Biochemist: How does a small helical protein grip a surface where greasy side chains lie among charged and polar ones? It has to cover the first kind without stranding the others away from water. That is the problem here, on a DUF1573 domain-containing protein from Bacteroidota.

The target sequence is: MKKFIITAFIAVSGMIAQAQTTPEVENKKQADIAFDKETHDFGAIPQNIPATYTFTFKNSGKEPLIVTNAVASCGCTTPEWTKEPIMPGKKGFIKATYNAASLGVFNKAVTVMSNGKKGTLTLYIKGDVKAPGEIQPGSKTVN

The starting 70-residue minibinder is: SFREELRERMRAIARAMAVLAEAYPGPRGKRDMRELVQLYNRLMMAQGDRREALRILRQIRRVIRRMISQ

Structure prediction before any mutation:
């Protein structure tokens, strides 16, 4: 533990000193974020019952991935994400919760910012908010 | 170039943050890590502003020093 902490301190301390340039500019010296799926359709959902989907991603790069921010296109959507650095090959999440306050069809964006090669990318949640008592035929509710 | 040098330094910072997250997993370490992530985000946005980037780098160093000290 002390050995790793000392290594981390030395690396950071060298940042203020004269930089030693490396000629290596290959993609494998970058973090990158790879989502299984970038759009989720809730289908028909009841009004005023929040709907949540968790987008799972993997760090497909060779450097630690840091999700630095996730911003919804409106206050009706609340994002939540993995706060810790994500090591190569490991997974993280972006969770999006839609409040379902407004009736009708919706398509809302969550913009994800990271130190990955892609930099910024956009996730979508969509669906159709139905009034209480306005349920699809067969009286089924989608979870 | 400055932009290239900053990019390399940011890779080193990300590696340091990963080590620190592992070493300091308690509530105090998590709080400091959130501050580091915020500073890292500001640094990404400041890549065209040398003075601002250097100021943020000093703040990152201060937080890391604090984490390592206690």
């Amino acid at each position: 533990m002390k050995k790793f902490i000392i290594t981390a301190f030395i690396a950071v301390s060298g940042m203020i000193a004269q930089a030693q340039t490396t000629p290596e500019v290959e993609n494998k010296k970058q973090a990158d974020i790879a989502f299984d799926k970038e759009t989720h359709d809730f289908g028909a959902i009841p009004q005023n019952i929040p709907a949540t989907y968790t987008f799972t991603f993997k760090n497909s790069g060779k450097e630690p991935l840091i999700v630095t921010n996730a911003v919804a296109s409106c206050g009706c959507t609340t994002p939540e994400w993995t706060k810790e650095p994500i090591m190569p090959g490991k997974k993280g999440f972006i969770k999006a919760t839609y409040n379902a306050a407004s009736l009708g069809v919706f398509n809302k964006a969550v913009t994800v910012m990271s130190n990955g090669k892609k930099g910024t990318l956009t996730l979508y949640i969509k669906g159709d908010v139905k009034a209480p008592g306005e349920i699809q035929p067969g009286s089924k509710t989608v979870n | 170039s400055f932009r290239e040098e900053l990019r390399e330094r940011m890779r080193a910072i990300a590696r340091a943050m990963a080590v620190l997250a592992e070493a300091y997993p308690g509530p105090r370490g998590k709080r400091d890590m959130r501050e580091l992530v915020q500073l890292y985000n500001r640094l990404m946005m400041a890549q065209g502003d040398r003075r601002e980037a250097l100021r943020i780098l000093r703040q990152i160093r201060r937080v890391i020093r604090r984490m390592i000290s206690q």

Structural biologist: Every structure and binding effect we discuss is predicted, not measured. At the start, the binder's first two helices lie against the target's Pro64, Ile66, Thr68, Pro85 and Asn115. Binder Arg15 and Lys30 form salt bridges with target Glu63 and Glu84, respectively, while helices 1 and 3 meet the target's N-terminal segment. Each design is made from the best one so far, the baseline, and compared with it.

Biochemist: What does Val37→Met + Asn41→Gln do?

Structural biologist: It gives neither a better nor a poorer predicted binder, so the baseline stays. Both positions are on helix 2. Methionine keeps valine's contact with target Ile66 but trades Thr68 for Lys83 and Glu84. Glutamine still touches target Thr68, without asparagine's hydrogen bond. Gains and losses may cancel, though the two mutations cannot be judged separately.

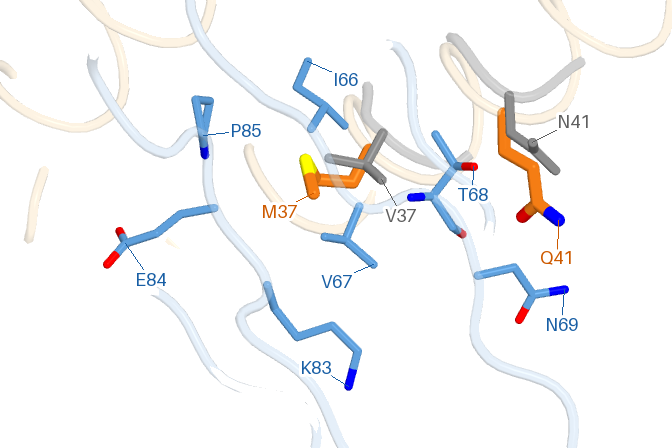
Val37→Met + Asn41→Gln near target Ile66, Thr68, Lys83 and Glu84, with old side chains gray, new ones orange and target residues blue. Throughout, dashed lines are the polar contacts of just the one model drawn; the text goes by what most predictions agree on, which may be fewer bonds.

Biochemist: And Val37→Ile?

Structural biologist: That is a better predicted binder and becomes the baseline. Isoleucine holds on to target Ile66 and Thr68 while reaching Lys83, and binder Tyr40 now also rests against Thr68. My inference is that keeping valine's branched shape preserves the fit, while the extra carbon fills more space.

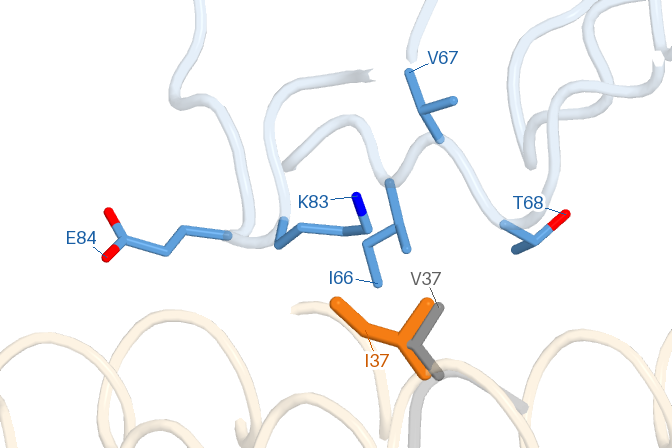
Val37→Ile beside target Ile66, Thr68 and Lys83.

Biochemist: What about Glu5→Gln, on helix 1?

Structural biologist: Predicted binding is about the same, and the mutation is not kept. Glutamate lies against target Gln20, whereas the uncharged glutamine only grazes Ala19. Elsewhere, binder Arg11 gains contact with target Lys29 and Glu63, but helix 3 loses some with Phe9 and Ser13. The charge here seems to matter little.

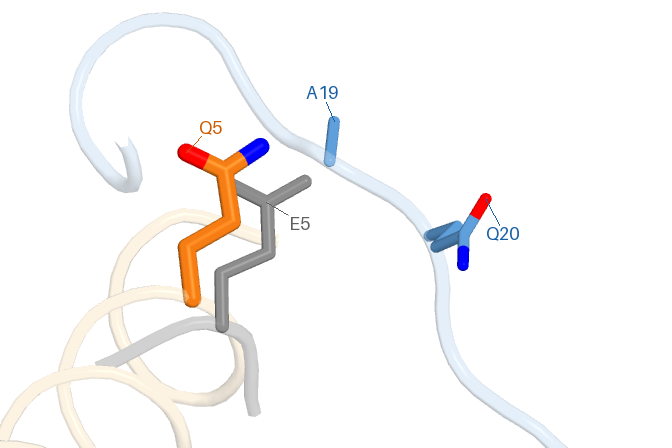
Glu5→Gln with target Ala19 and Gln20.

Biochemist: How does Arg9→Leu + Arg15→Met fare?

Structural biologist: The result is a far poorer predicted binder. On helix 1, Leu9 settles against target Ala11, Val12 and Met15, where arginine makes only glancing contacts. The binder's new Met15 keeps target Pro64 and adds Phe4, but cannot form the salt bridge to Glu63. Losing that charge pair is a plausible cause, although neither mutation is tested alone.

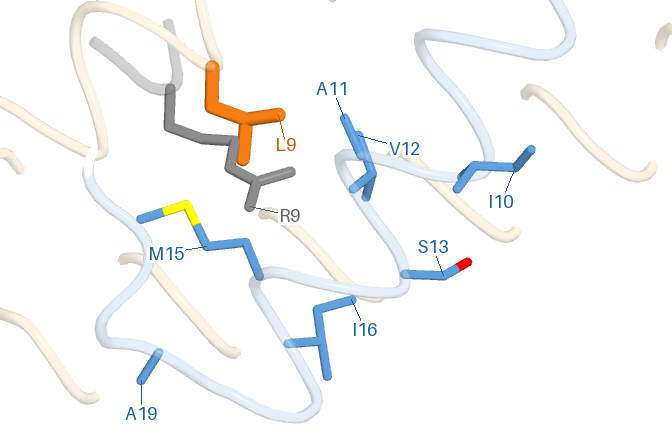
Arg9→Leu near target Ala11, Val12 and Met15.

Biochemist: What happens with Arg11→Glu?

Structural biologist: This too is a much poorer predicted binder. The helix 1 arginine touches target Val25, while glutamate finds no lasting partner, and binder Arg61 loses target Ser13. With the target's Glu63 nearby, reversing the charge may introduce repulsion.

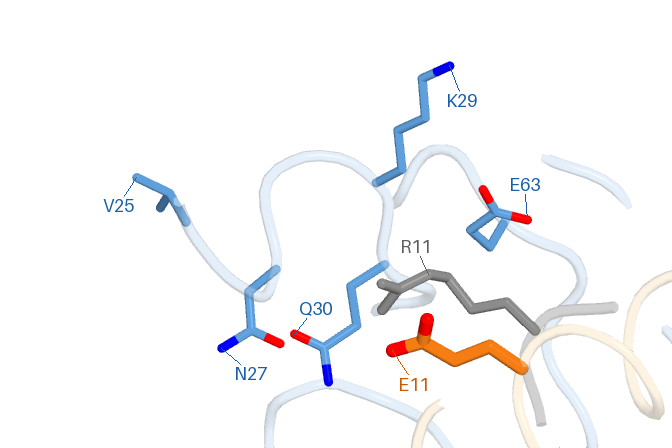
Arg11→Glu among target Val25, Lys29 and Glu63.

Biochemist: And Ala21→Arg + Leu54→Phe?

Structural biologist: Together they make a far poorer predicted binder. Arg21, on helix 1, presses against target Pro85, which alanine only brushes, and the salt bridge from binder Lys30 to target Glu84 disappears. Position 54, on helix 3, has no stable target contact with either side chain. Arginine may crowd the interface, or phenylalanine may disturb the binder's own packing.

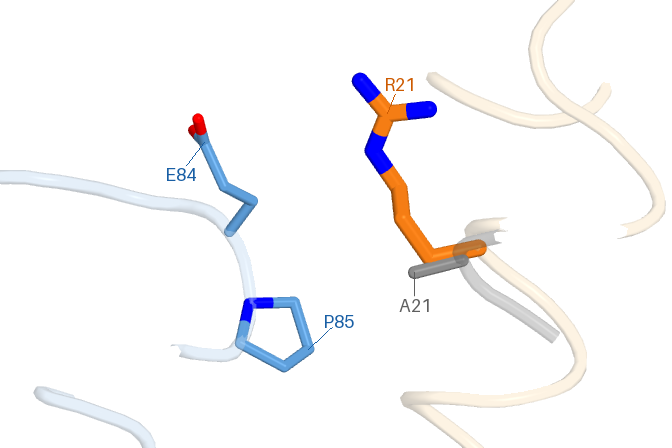
Ala21→Arg beside target Glu84 and Pro85.

Biochemist: What comes of Glu5→Tyr + Ala21→Leu?

Structural biologist: A much poorer predicted binder, so the baseline still carries only Val37→Ile. Tyrosine gives up target Gln20 and scarcely reaches Ile16. Leucine replaces alanine's light touch on target Pro85 with contact on Glu84, an awkward partner for a greasy group. Binder Ala16, Ala23 and Tyr24 all lose contacts with the target's N-terminal segment, suggesting that the added bulk unsettles the wider fit.

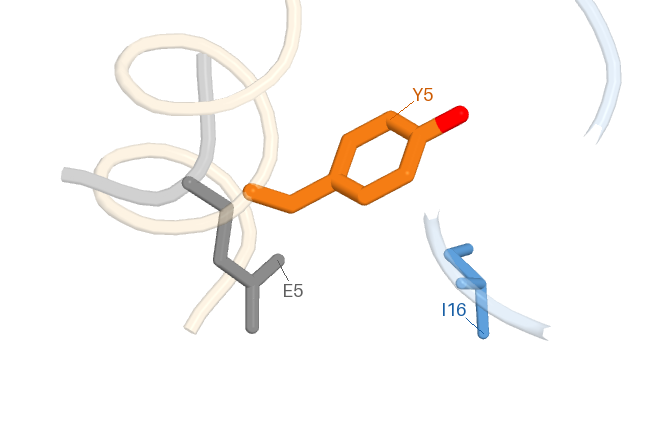
Glu5→Tyr near target Ile16, with the old binder laid onto the new pose.

Biochemist: How about Val19→Leu?

Structural biologist: It is a comparable predicted binder and is not carried forward. The helix 1 valine sits against target Phe4, while leucine, though larger, makes no consistent contact. That hydrophobic contact therefore looks dispensable.

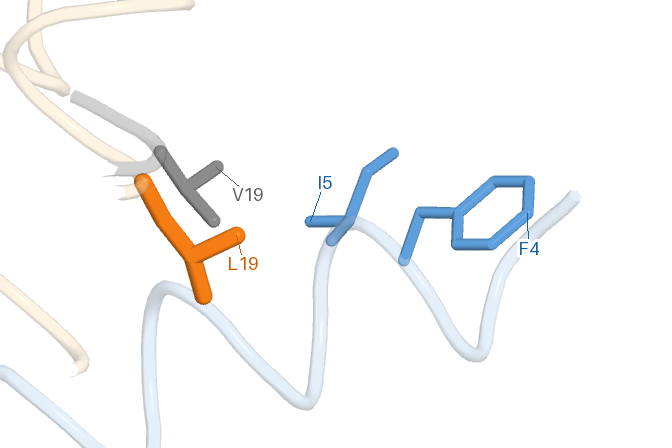
Val19→Leu with target Phe4 and Ile5.

Biochemist: What does Ala18→Phe give?

Structural biologist: The design is a far poorer predicted binder. Alanine's methyl group, on helix 1, nestles against target Pro64 and Pro85. Phenylalanine loses both and meets Met87 instead. The space by the prolines is probably too tight for an aromatic ring.

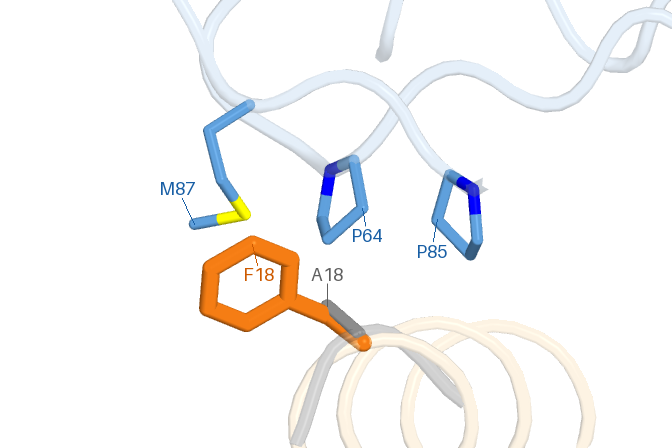
Ala18→Phe near target Pro64, Pro85 and Met87.

Biochemist: And Tyr24→Phe + Ile37→Asp?

Structural biologist: That pair yields a much poorer predicted binder, whose placement is too uncertain for new contacts to be described. In the baseline, the loop residue Tyr24 touches target Ile5, and Ile37 covers target Ile66, Thr68 and Lys83. Burying aspartate's charge there should be costly, but the loss of tyrosine's hydroxyl could also contribute.

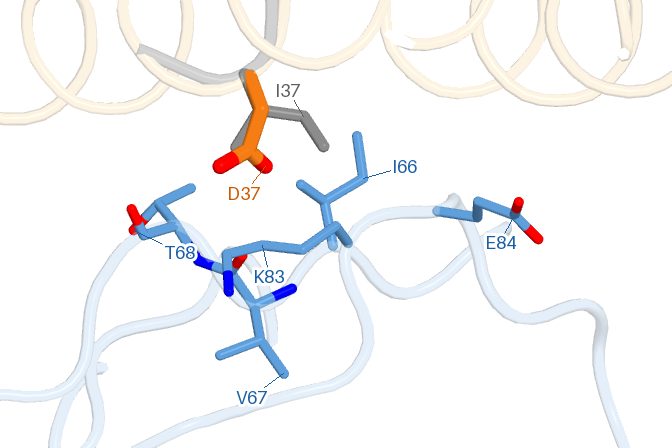
Ile37→Asp by target Ile66, Thr68 and Lys83, with the variant laid onto the earlier design's pose.

Biochemist: What about Arg61→Gly, on helix 3?

Structural biologist: As a predicted binder it is roughly level with the baseline, which stays. Arginine's contact with target Ser13 goes, as does that of binder Ala16 with target Ala8. Neither seems essential, and glycine's tendency to loosen helices brings no evident penalty.

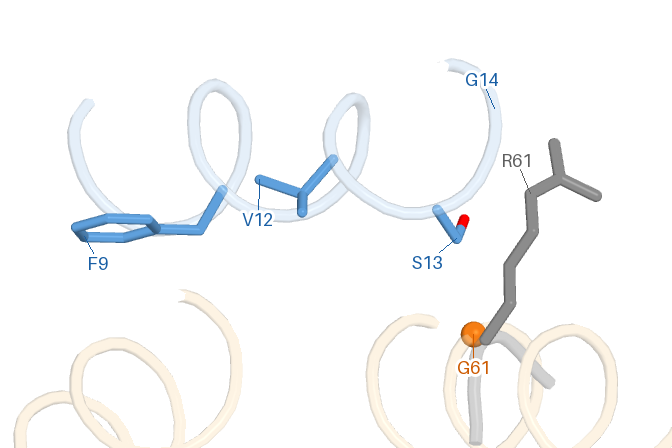
Arg61→Gly near target Phe9, Val12 and Ser13.

Biochemist: How does Ala16→Ile + Ala23→Leu turn out?

Structural biologist: It is a better predicted binder, and both helix 1 mutations join the baseline. Position 16 moves from target Ala8 to Phe9, and position 23 from Ile5 to Ile6. The binder changes its seating, and its Val19, Tyr24 and Arg61 let go of target Phe4, Ile5 and Ser13, respectively. Larger aliphatic groups plausibly suit the hydrophobic face of the target's N-terminal helix, but the credit belongs to the pair.

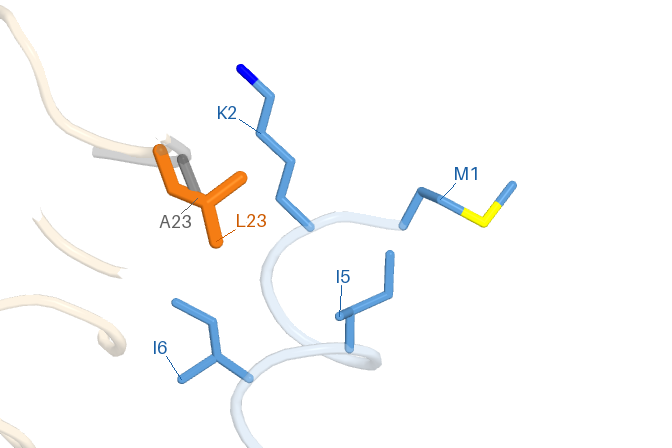
Ala23→Leu with target Lys2, Ile5 and Ile6.

Biochemist: What does Glu5→Gln do on this baseline?

Structural biologist: Again it makes an equivalent predicted binder and is left out. Glutamate now has no regular target partner. Glutamine picks up target Gln18, while binder Leu23 loses target Ile6, so a local contact brings no overall advantage.

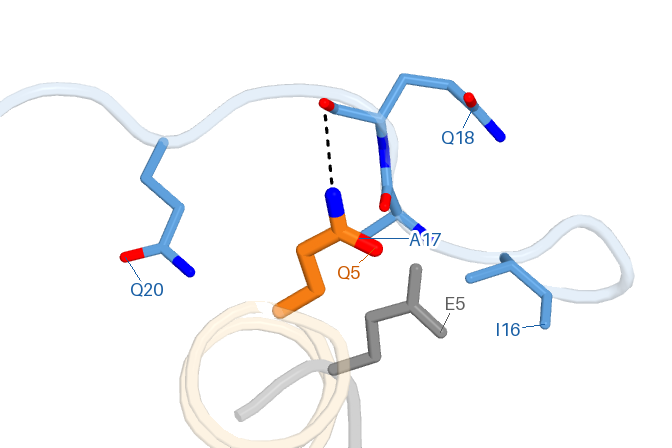
Glu5→Gln near target Ala17, Gln18 and Gln20.

Biochemist: And Asn41→His?

Structural biologist: Histidine gives a better predicted binder, which becomes the baseline. It preserves asparagine's packing and hydrogen bond with target Thr68, and extends along the strand to Asn69. Its ring probably helps by offering more surface while still hydrogen bonding. The earlier glutamine, in its double mutant, has neither that bond nor the Asn69 contact.

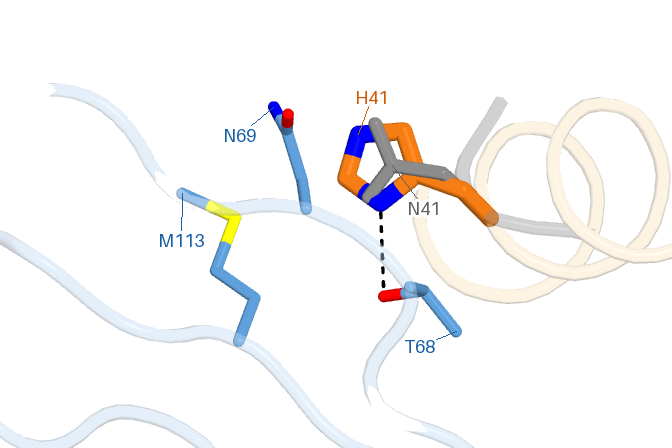
Asn41→His beside target Thr68, Asn69 and Met113.

Biochemist: What about Ala21→Arg by itself?

Structural biologist: It is a poorer predicted binder, so alanine stays. Where alanine just skims target Glu84 and Pro85, arginine lies against both and forms a salt bridge with Glu84. But the binder shifts, and its Ile16, Ala18 and Leu23 lose target Phe9, Pro85 and Lys2, respectively. The new charge pair apparently cannot repay the lost packing, which fits the outcomes of both earlier designs that enlarge this residue.

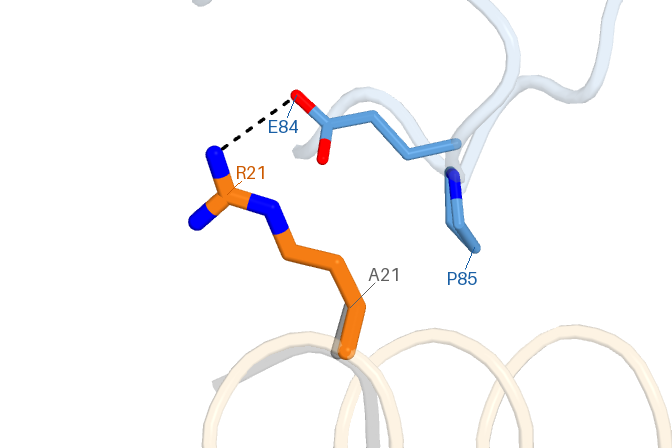
Ala21→Arg with target Glu84 and Pro85.

Biochemist: How does Met44→His fare?

Structural biologist: A far poorer predicted binder results. Methionine, on helix 2, spreads across target Thr68, Ser114 and Asn115. Histidine holds none of them steadily, and binder Met33 loses target Glu84. Although methionine's partners are polar, its flexible chain seems to follow their contour in a way that a rigid ring cannot.

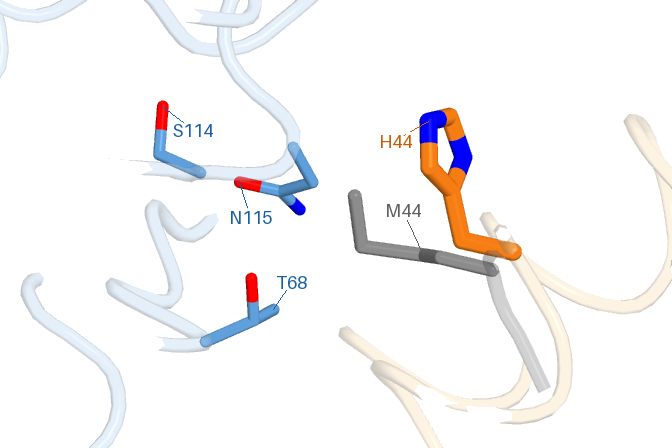
Met44→His near target Thr68, Ser114 and Asn115.

Biochemist: And Arg11→Glu on the present baseline?

Structural biologist: That design is a poorer predicted binder and is set aside. Arginine rests against target Lys29, which glutamate hardly reaches despite its complementary charge, and binder Ala18 loses target Pro85. Both tests of this mutation suggest that arginine's length, its positive charge, or both are useful here.

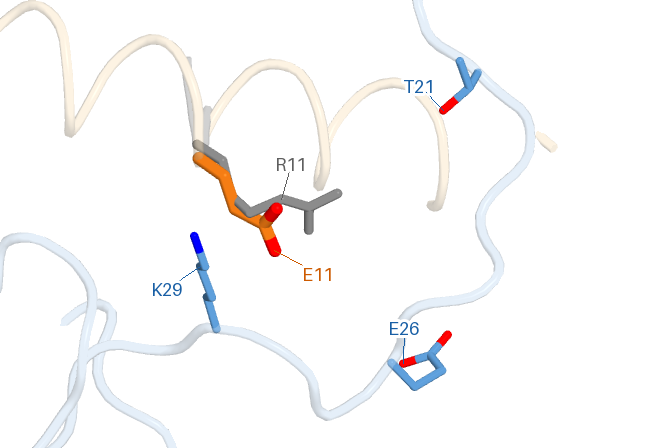
Arg11→Glu with target Thr21, Glu26 and Lys29.

Biochemist: Which design is best overall?

Structural biologist: The one carrying Ala16→Ile + Ala23→Leu + Val37→Ile + Asn41→His. It is a far better predicted binder than the start, and its interface is modelled with confidence.

Its sequence is: SFREELRERMRAIARIMAVLAELYPGPRGKRDMRELIQLYHRLMMAQGDRREALRILRQIRRVIRRMISQ

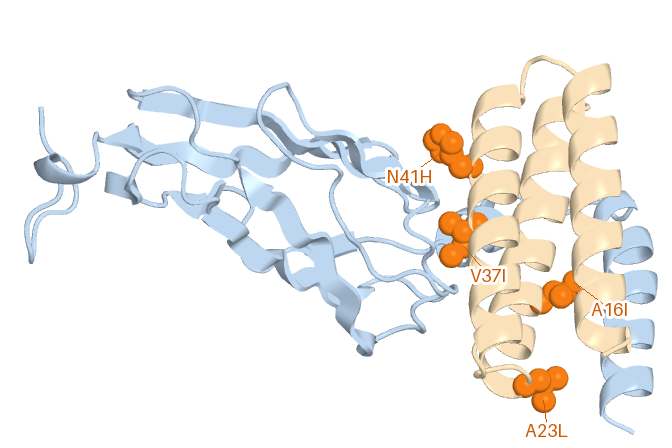
The whole final complex, with the target pale blue, the binder pale orange and the side chains that differ from the start as orange spheres.

Biochemist: So what does this target want from a binder?

Structural biologist: The predictions favor close packing by helix 2 around target Ile66, Thr68 and Asn115. That means a branched hydrophobic residue at binder position 37, Tyr40 alongside, a hydrogen-bonding histidine at 41 and a flexible methionine at 44. Against the target's N-terminal helix, they favor larger aliphatic residues at binder positions 16 and 23, taken together. These join binder Val19, Leu20, Ile64 and Ile68 in covering target Ile6, Phe9 and Ile10. They also favor keeping binder Arg11 and probably Arg15, the partner of target Glu63.

They disfavor bulk at binder positions 18 and 21, where alanine fits beside the target's prolines, as well as histidine at 44 and negative charge at 11 and probably 37. The single changes at binder positions 5, 19 and 61 make little difference. Throughout, a new contact has to be weighed against the packing it displaces.